Engineer: The target is a bacterial protein with a phospholipase/carboxylesterase/thioesterase domain, and the binder is a nanobody.

Target sequence, possibly a single domain: MAARYPVDRTRVLLTGMSDGATYALLCGFREGMPFTHLAPMCGVLHPILLANGDLGRARGRPVYLVHGALDWMFPIYTAHLARQALEAAGARLVYREVEDLSHTYPRDENPRVLDWLAADATA

Starting nanobody: QVQLQESGGGLVQAGGSLRLSCAASGSIDGLYYPGWYRQAPGKQREFVAISYGTLPEYAGSVKGRFTISRDNAKNTVYLQMNSLEPEDTAVYYCNVFAGLRFYWGQGTQVTVSA

Predicted complex (target, then binder):
């Protein structure tokens, strides 16, 4: 089935919510992973990546970072830190702070993420 | 699995001080981003303080009056609250990041009387 279906390996998205978004950021940049784009939703950039300097793999990588301003479970300030660290590491970051969102899947972002994925000139 | 227990809340007169403690136990591989949040009745939970390295950050309404600190040997996070005002009345919650998520305590009541 995969051999008969045209697969665009330049547009392979890893996304997740909450703990899953944290895991996506932790592992999605690792060598050998098939993912070209990361869209972590309401997650945390794991502090181990900051302490060990492991963010070098984020250089040039497209990341769509979404977080709710009212998120009480994963506080918005950790999203601000993640934004800063990813930008400093050279990631190609789109940051979306959703003003009226708590710790809830940002359903309205799905079309924006898909448009971003389709439009990105990764080469 | 991390469990957090707050203590040190209570009733205090305006201008007084309290020190809150948040003791962490369980399967701890590191305590990251320790923070304090508060919720007054009928209001949203709001940020008070966070420590993520060498520089803590504080909500504007508490800056200069509150200090977050930690004792790594005891796996405990503290909030020193000075010059308390009636507007500081709330349930105070601590949180920490461990593993892949934040863990939250059950909260401790702080009541500041005029």
């Amino acid at each position: 089935m995969a051999a008969r279906y045209p697969v665009d390996r330049t547009r392979v998205l890893l996304t997740g919510m909450s703990d899953g978004a944290t895991y996506a950021l932790l592992c999605g940049f690792r060598e050998g992973m098939p993912f070209t784009h990361l869209a972590p939703m309401c997650g945390v950039l794991h502090p181990i990546l900051l302490a060990n300097g492991d963010l070098g793999r984020a250089r040039g990588r497209p990341v769509y970072l979404v977080h709710g301003a009212l998120d009480w479970m994963f506080p918005i300030y950790t999203a601000h830190l993640a934004r800063q660290a990813l930008e400093a590491a050279g990631a190609r970051l789109v940051y979306r702070e959703v003003e009226d969102l708590s710790h809830t899947y940002p359903r309205d972002e799905n079309p924006r993420v898909l448009d971003w994925l389709a439009a990105d000139a990764t080469a | 699995q991390v469990q957090l227990q707050e203590s040190g809340g209570g009733l205090v007169q305006a201008g007084g001080s309290l020190r809150l403690s948040c003791a962490a136990s369980g399967s701890i591989d590191g305590l990251y981003y320790p923070g304090w949040y508060r919720q007054a009745p009928g209001k949203q939970r709001e940020f008070v303080a966070i420590s993520y390295g060498t520089l803590p950050e504080y909500a504007g309404s508490v800056k200069g009056r509150f200090t977050i600190s930690r004792d790594n040997a005891k796996n405990t996070v503290y909030l020193q609250m000075n010059s308390l005002e009636p507007e500081d009345t709330a349930v105070y919650y601590c949180n920490v990041f461990a593993g892949l998520r934040f863990y939250w305590g059950q909260g401790t009541q702080v009541t500041v009387s005029a």

What is the site like?

Analyst: It spans target helices carrying Asp19, Tyr23, Pro47, Thr78 and Leu81, and loops carrying Val44 to His46 and Trp72 to Pro75. Numbering is sequential along each chain, without an antibody scheme. Every structure and outcome here is computed, not measured.

Engineer: What do Tyr33Trp in CDR1 and Phe102Tyr in CDR3 do?

Analyst: Predicted binding is greatly reduced, with no reliable pose. Binder Tyr33 originally hydrogen-bonds to the target's Leu45 backbone, while binder Phe102 rests on target Val44, Phe74, Pro75 and Thr78. Extra bulk or a buried hydroxyl may fit poorly.

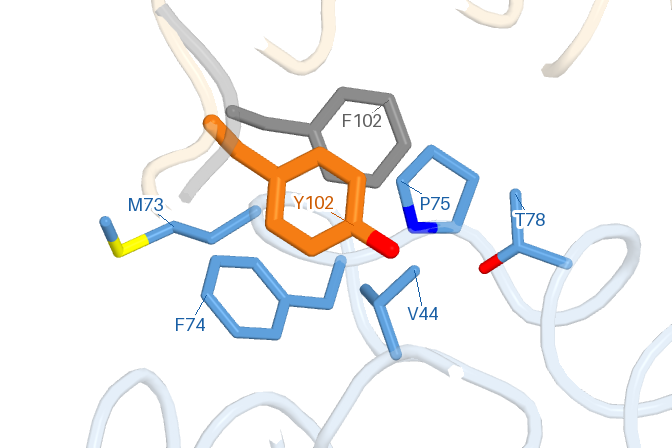
Phe102Tyr overlaid on the earlier pose by target Val44, Phe74 and Pro75, with the old side chain gray, the new orange and target residues blue. Each close-up shows one of several predicted models, with close polar atoms joined by dashes; a bond that most other predictions lack is treated as absent in the text.

Engineer: And Tyr32Trp with Arg101Tyr, in the same loops?

Analyst: Predicted affinity is lower than for the starting design, and the pose is uncertain. Binder Tyr32 starts against target Pro47, and binder Arg101 forms a salt bridge with target Asp19, which tyrosine cannot do.

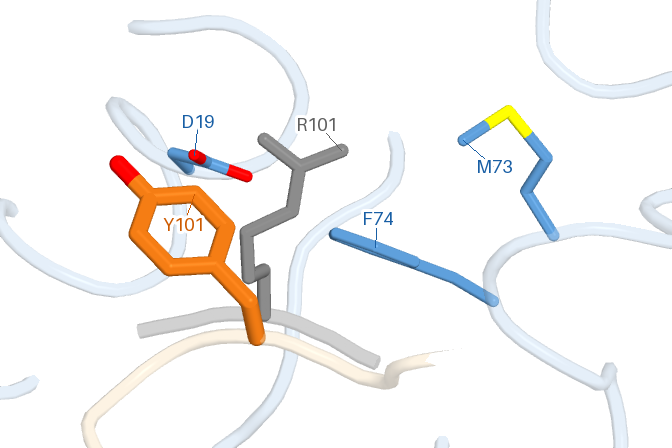
Arg101Tyr overlaid on the earlier pose, with target Asp19, Met73 and Phe74.

Engineer: What about Ile50Val in CDR2 with Arg101Glu?

Analyst: The modelled interaction gets much weaker, and no trustworthy pose emerges. Binder Ile50 only grazes target Thr78, so the likelier cause is glutamate facing the like charge of target Asp19.

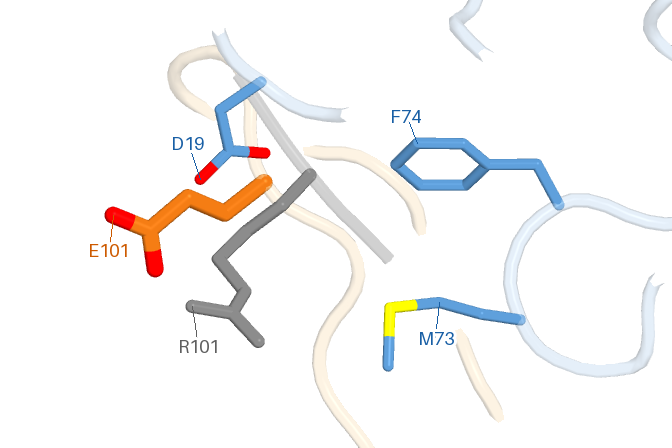
Arg101Glu with target Asp19, Met73 and Phe74.

Engineer: Suppose Leu31Ile, Tyr52Leu, Pro56Thr and Ala98Val come together, across all three CDRs?

Analyst: Predicted binding is greatly improved, and this becomes the running best. Binder Tyr52 lay against target Leu81 alone, whereas leucine also reaches Pro47 and Leu50, a nonpolar patch suited to it. Binder Thr56 brushes target Leu81, and positions 31 and 98 still lack steady contacts. The pose shifts, settling binder Ile50 onto target Thr78 and Leu81 but losing a hydrogen bond to target His46. No mutation can be credited alone.

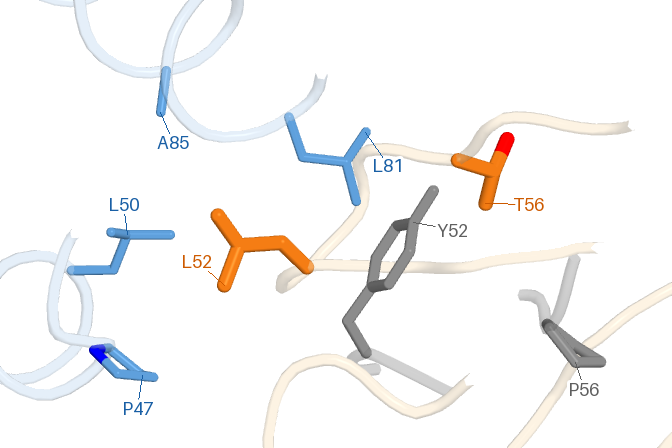
Tyr52Leu and Pro56Thr with target Pro47, Leu50 and Leu81.

Engineer: On top of those, Gly30Thr in CDR1 and Phe97Tyr in CDR3?

Analyst: Predicted affinity is much higher, so both carry forward into a new running best. Position 30 remains without steady contact, and binder Tyr97 covers target Val44, His46 and Pro47 as phenylalanine did. Elsewhere, binder Tyr32 gains target His46, and framework Tyr37 and Trp104 gain target Trp72. The benefit may therefore be indirect, through better seating.

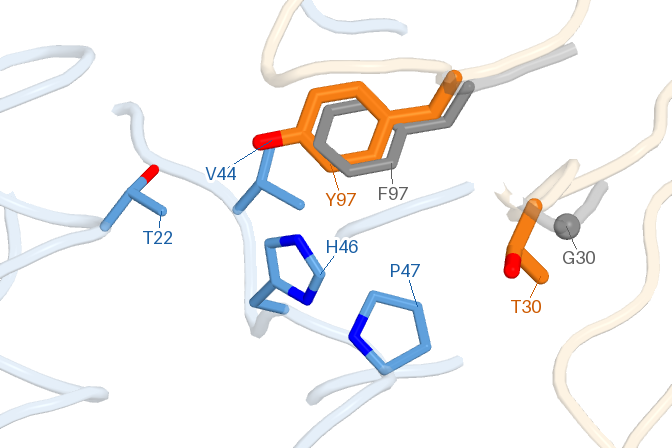
Phe97Tyr and Gly30Thr with target Val44, His46 and Pro47.

Engineer: How do Thr56Trp and Glu57Phe fare in CDR2?

Analyst: Against the running best, the modelled interaction gets far weaker. Binder Glu57 loses its hydrogen bond to target His80, and in a shifted pose the phenylalanine meets target Tyr23 instead. Binder Trp56 finds no steady partner, and Leu52 leaves target Leu81.

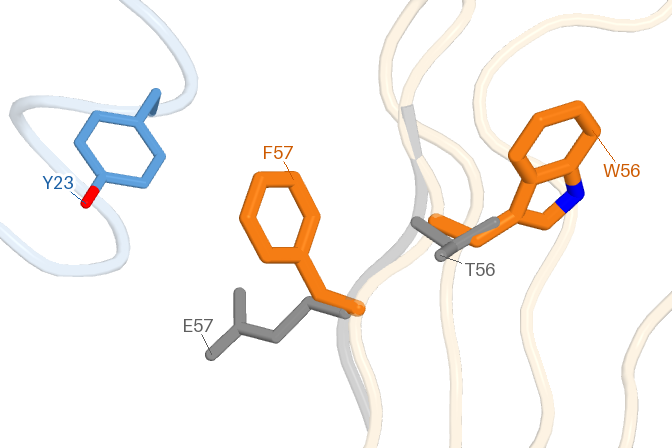
Glu57Phe and Thr56Trp with target Tyr23, the old binder overlaid on the new pose.

Engineer: And Ser51Thr, Leu52Tyr, Glu57Arg and Phe102Ala?

Analyst: Predicted binding is sharply reduced, with the placement unresolved. Alanine removes the ring that covers target Phe74 and Pro75, and arginine reverses the charge beside target His80. Either could matter, as could the mutations next to target Leu81.

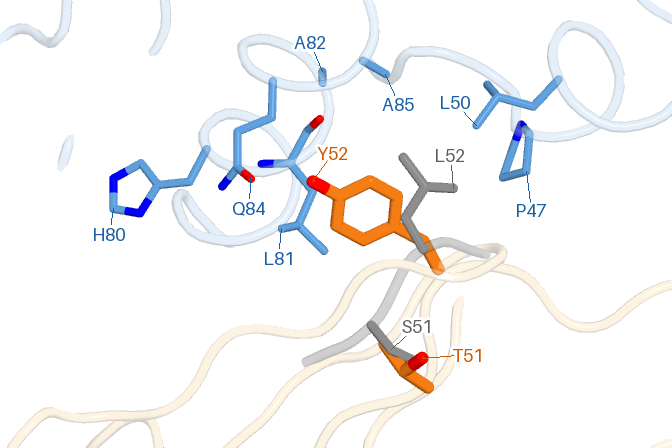
Leu52Tyr and Ser51Thr overlaid on the earlier pose, with target Pro47, Leu50 and Leu81.

Engineer: What happens with Thr30Ser, Leu52Tyr, Glu57Pro and Leu100Tyr?

Analyst: Predicted affinity is much lower. Binder Tyr52 keeps leucine's partners, and CDR3 position 100 trades target Tyr23 for Thr22, Leu26 and His46. Proline cannot hydrogen-bond to target His80, and binder Leu55 leaves target Gln84 and Ala85, suggesting a loosened CDR2.

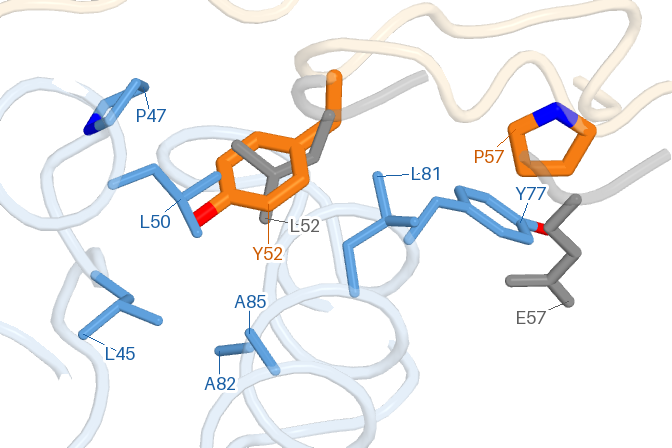
Leu52Tyr and Glu57Pro with target Pro47, Leu50 and Leu81.

Engineer: Tyr32Met together with Glu57Gly?

Analyst: The modelled interaction gets much weaker. Methionine retains tyrosine's contacts with target His46 and Pro47, but binder Tyr33 and Tyr97 both lose Pro47. Glycine gives up the bond to target His80 and may make CDR2 more flexible.

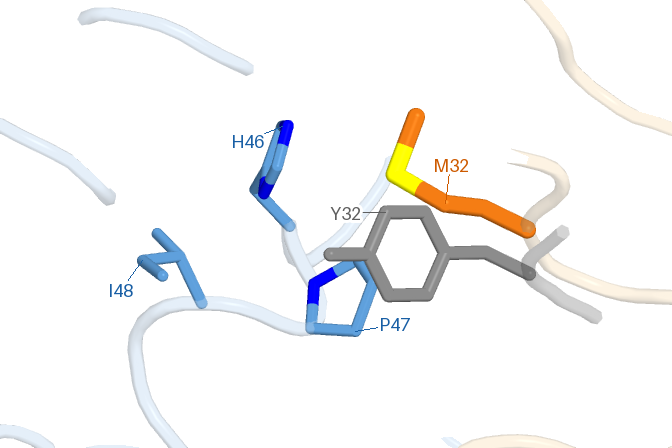
Tyr32Met with target His46, Pro47 and Ile48.

Engineer: What of Ser51Gly and Tyr97Glu?

Analyst: Here predicted binding is heavily reduced. Position 51 skims target Leu81 either way. Binder Glu97 only just reaches target His46, where the ring also covered Val44 and Pro47; a charge probably suits those nonpolar groups poorly.

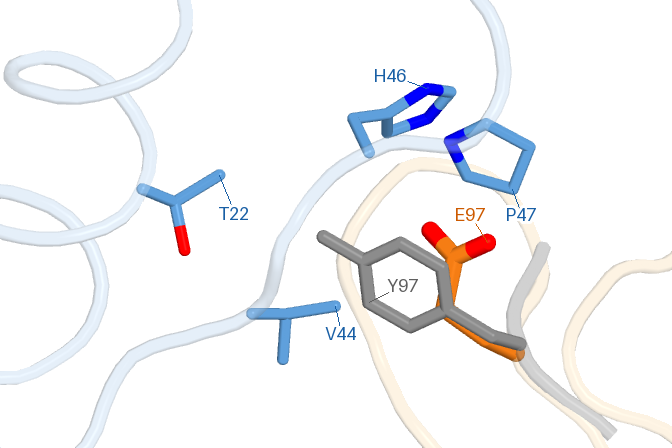
Tyr97Glu with target Val44, His46 and Pro47.

Engineer: And Leu52Tyr with Glu57Pro, by themselves?

Analyst: Predicted affinity is far lower. Binder Tyr52 misses target Pro47, the bond to target His80 disappears, and binder Ile50 leaves target Tyr77 and Thr78. This CDR2 pair is thus enough for a large loss without the mutations at 30 and 100.

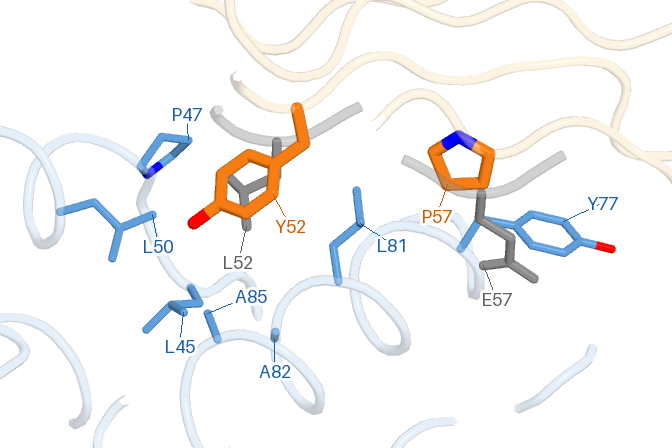
Leu52Tyr and Glu57Pro with target Pro47, Tyr77 and Leu81.

Engineer: How about Tyr33Met with Asn95Leu, at the base of CDR3?

Analyst: The modelled interaction gets weaker. Methionine keeps target Pro47 and Thr78 but loses Val44 and Leu45, including the backbone hydrogen bond. Binder position 95 loses its faint contact with target Pro75. Nonpolar packing seems only a partial substitute for tyrosine.

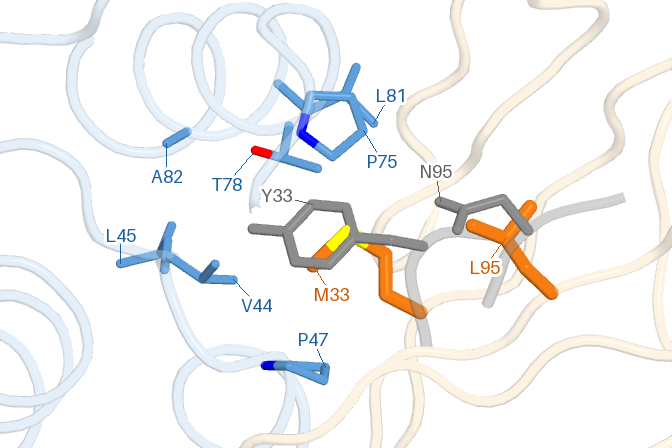
Tyr33Met and Asn95Leu with target Leu45, Pro47, Pro75 and Thr78.

Engineer: What follows from Thr30Ser, Tyr32Phe, Leu52Tyr and Tyr97Phe?

Analyst: Predicted binding is greatly reduced. Binder Phe32 loses target His46 and Tyr33 loses target Val44, but Phe97 keeps its partners, and Tyr52 even adds a hydrogen bond to the target's Leu45 backbone. These contacts do not explain so large a drop.

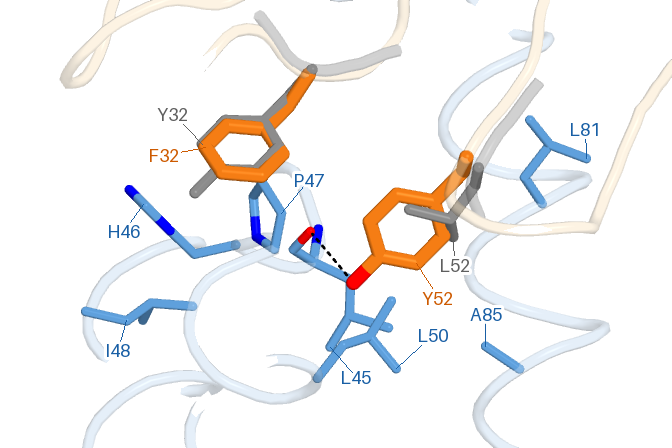
Leu52Tyr and Tyr32Phe with target Leu45, His46, Pro47 and Leu81.

Engineer: And Tyr32Phe paired with Tyr97Lys?

Analyst: Predicted affinity is much lower, and the nanobody sits differently. Both binder positions abandon target His46 and Pro47, with lysine moving to target Phe74. Since Phe32 stayed on target Pro47 in the previous design, lysine is the likelier disruption.

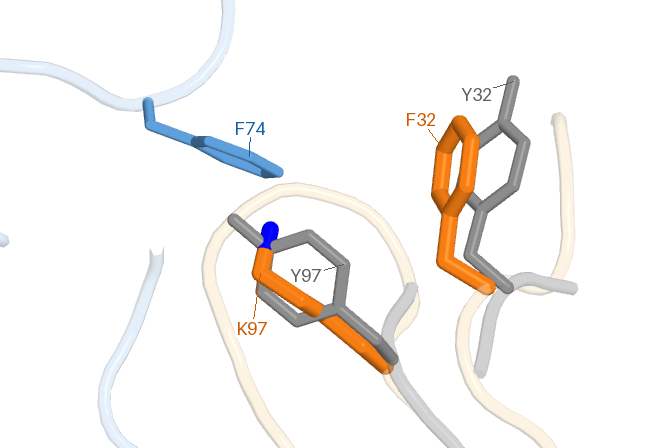
Tyr97Lys and Tyr32Phe with target Phe74, the old binder overlaid on the new pose.

Engineer: What about Tyr33Glu and Leu100Ala?

Analyst: The modelled interaction gets far weaker, in a different pose. Binder position 33 leaves the patch around target Leu45 and hydrogen-bonds to Thr22, probably at the cost of repulsion from nearby Asp19. Binder Ala100 moves from target Tyr23 to Pro75 and Tyr77.

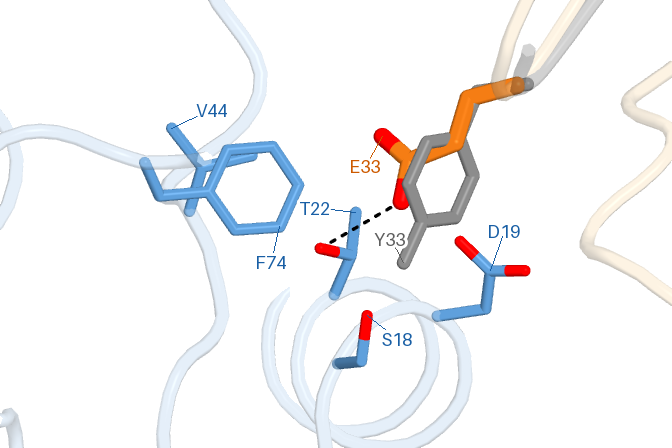
Tyr33Glu with target Asp19 and Thr22, the old binder overlaid on the new pose.

Engineer: Tyr33Phe, Leu52Asp, Tyr97Asn and Leu100Ile?

Analyst: Predicted binding is strongly reduced, and the pose is unreliable. Phenylalanine lacks the hydroxyl to bond with target Leu45, while aspartate and asparagine replace the side chains around target Pro47 with small polar ones, presumably poor partners for it.

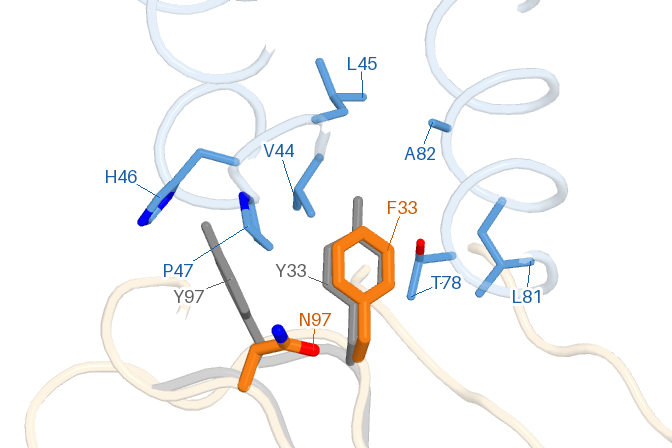
Tyr33Phe and Tyr97Asn overlaid on the earlier pose, with target Leu45, His46 and Pro47.

Engineer: And Tyr33Asn, Leu52Arg, Tyr97Asp and Phe102Arg?

Analyst: Predicted affinity is far lower, without a dependable pose. These binder positions normally cover target Val44, Pro47, Phe74 and Leu81. Burying polar or charged groups there probably costs favorable interactions with water and returns little.

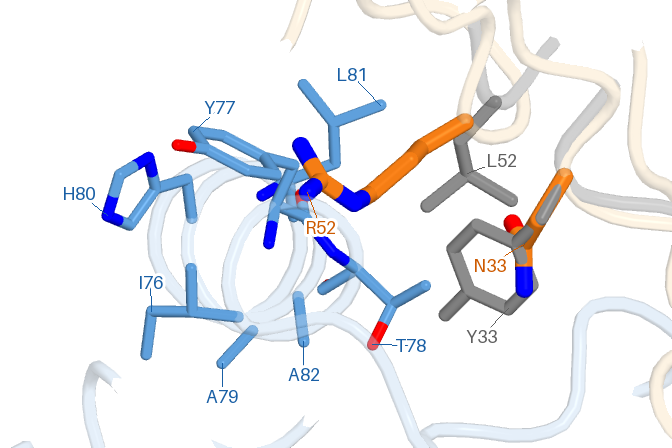
Tyr33Asn and Leu52Arg overlaid on the earlier pose, with target Thr78, His80 and Leu81.

Engineer: How do Leu52Trp, Glu57Thr, Leu100Val and Phe102Ile fare?

Analyst: The modelled interaction gets much weaker, and the placement is doubtful. Tryptophan may crowd target Leu81, threonine may fall short of target His80, and the smaller CDR3 side chains may cover target Tyr23 and Phe74 less well.

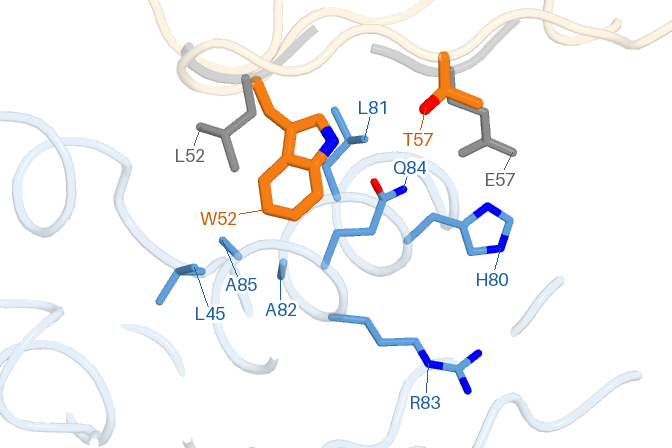
Leu52Trp and Glu57Thr overlaid on the earlier pose, with target His80, Leu81 and Ala85.

Engineer: What do Leu55Lys in CDR2 and Leu100Phe do?

Analyst: Predicted binding is greatly reduced. Lysine exchanges packing against target Gln84 and Ala85 for a hydrogen bond to Gln84. Phenylalanine keeps target Tyr23 and adds Leu26 and His46, but binder Tyr32 loses His46, and framework Tyr37 loses target Trp72 and Tyr77. The losses apparently outweigh the gains.

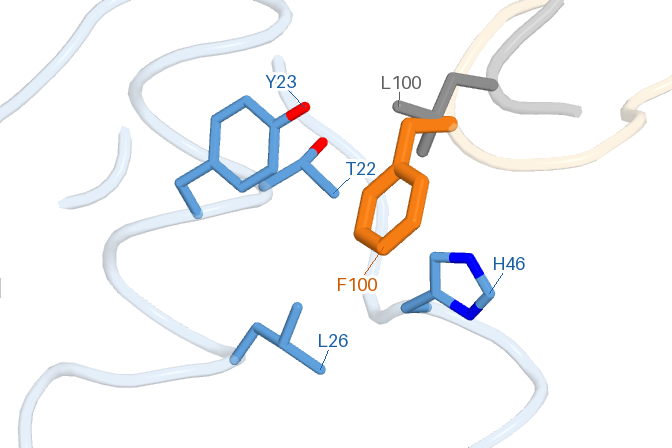
Leu100Phe with target Tyr23, Leu26 and His46.

Engineer: Which design is best overall?

Analyst: The one carrying Gly30Thr, Leu31Ile, Tyr52Leu, Pro56Thr, Phe97Tyr and Ala98Val. Its predicted affinity is much higher than at the start, and its interface is confidently modelled.

Its sequence: QVQLQESGGGLVQAGGSLRLSCAASGSIDTIYYPGWYRQAPGKQREFVAISLGTLTEYAGSVKGRFTISRDNAKNTVYLQMNSLEPEDTAVYYCNVYVGLRFYWGQGTQVTVSA

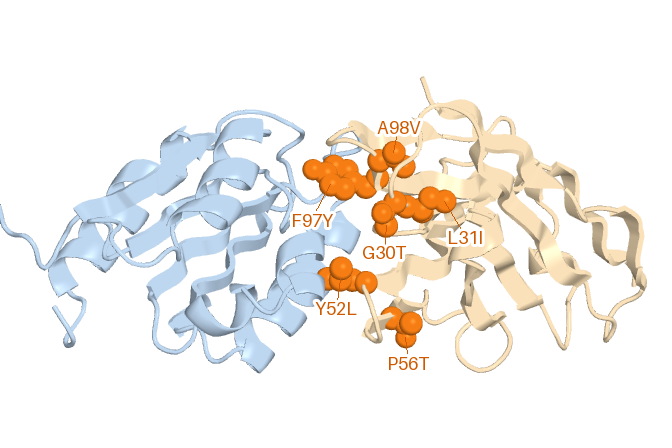
The whole final complex, target pale blue and binder pale orange, with side chains that differ from the start as orange spheres.

Engineer: So what does this target want from a binder?

Analyst: The predictions favor aromatic cover from target Val44 to Pro47, supplied by binder Tyr32, Tyr33 and Tyr97, with Tyr33 bonding to the Leu45 backbone. Binder Phe102 covers target Phe74 and Pro75, Leu100 meets target Tyr23, and framework Tyr37, Phe47 and Trp104 together cover target Trp72 and Tyr77. Along the target helix bearing Leu81, they favor aliphatic side chains at binder 50, 52 and 55, with Glu57 bonding to target His80.

They disfavor charges at binder 33, 52, 97 and 102, large rings at 52, replacing Glu57 or Phe102, and acids near target Asp19, although the best design lacks the original salt bridge there. Mutations always come in groups, so each preference is an inference, and extra contacts alone do not ensure stronger predicted binding.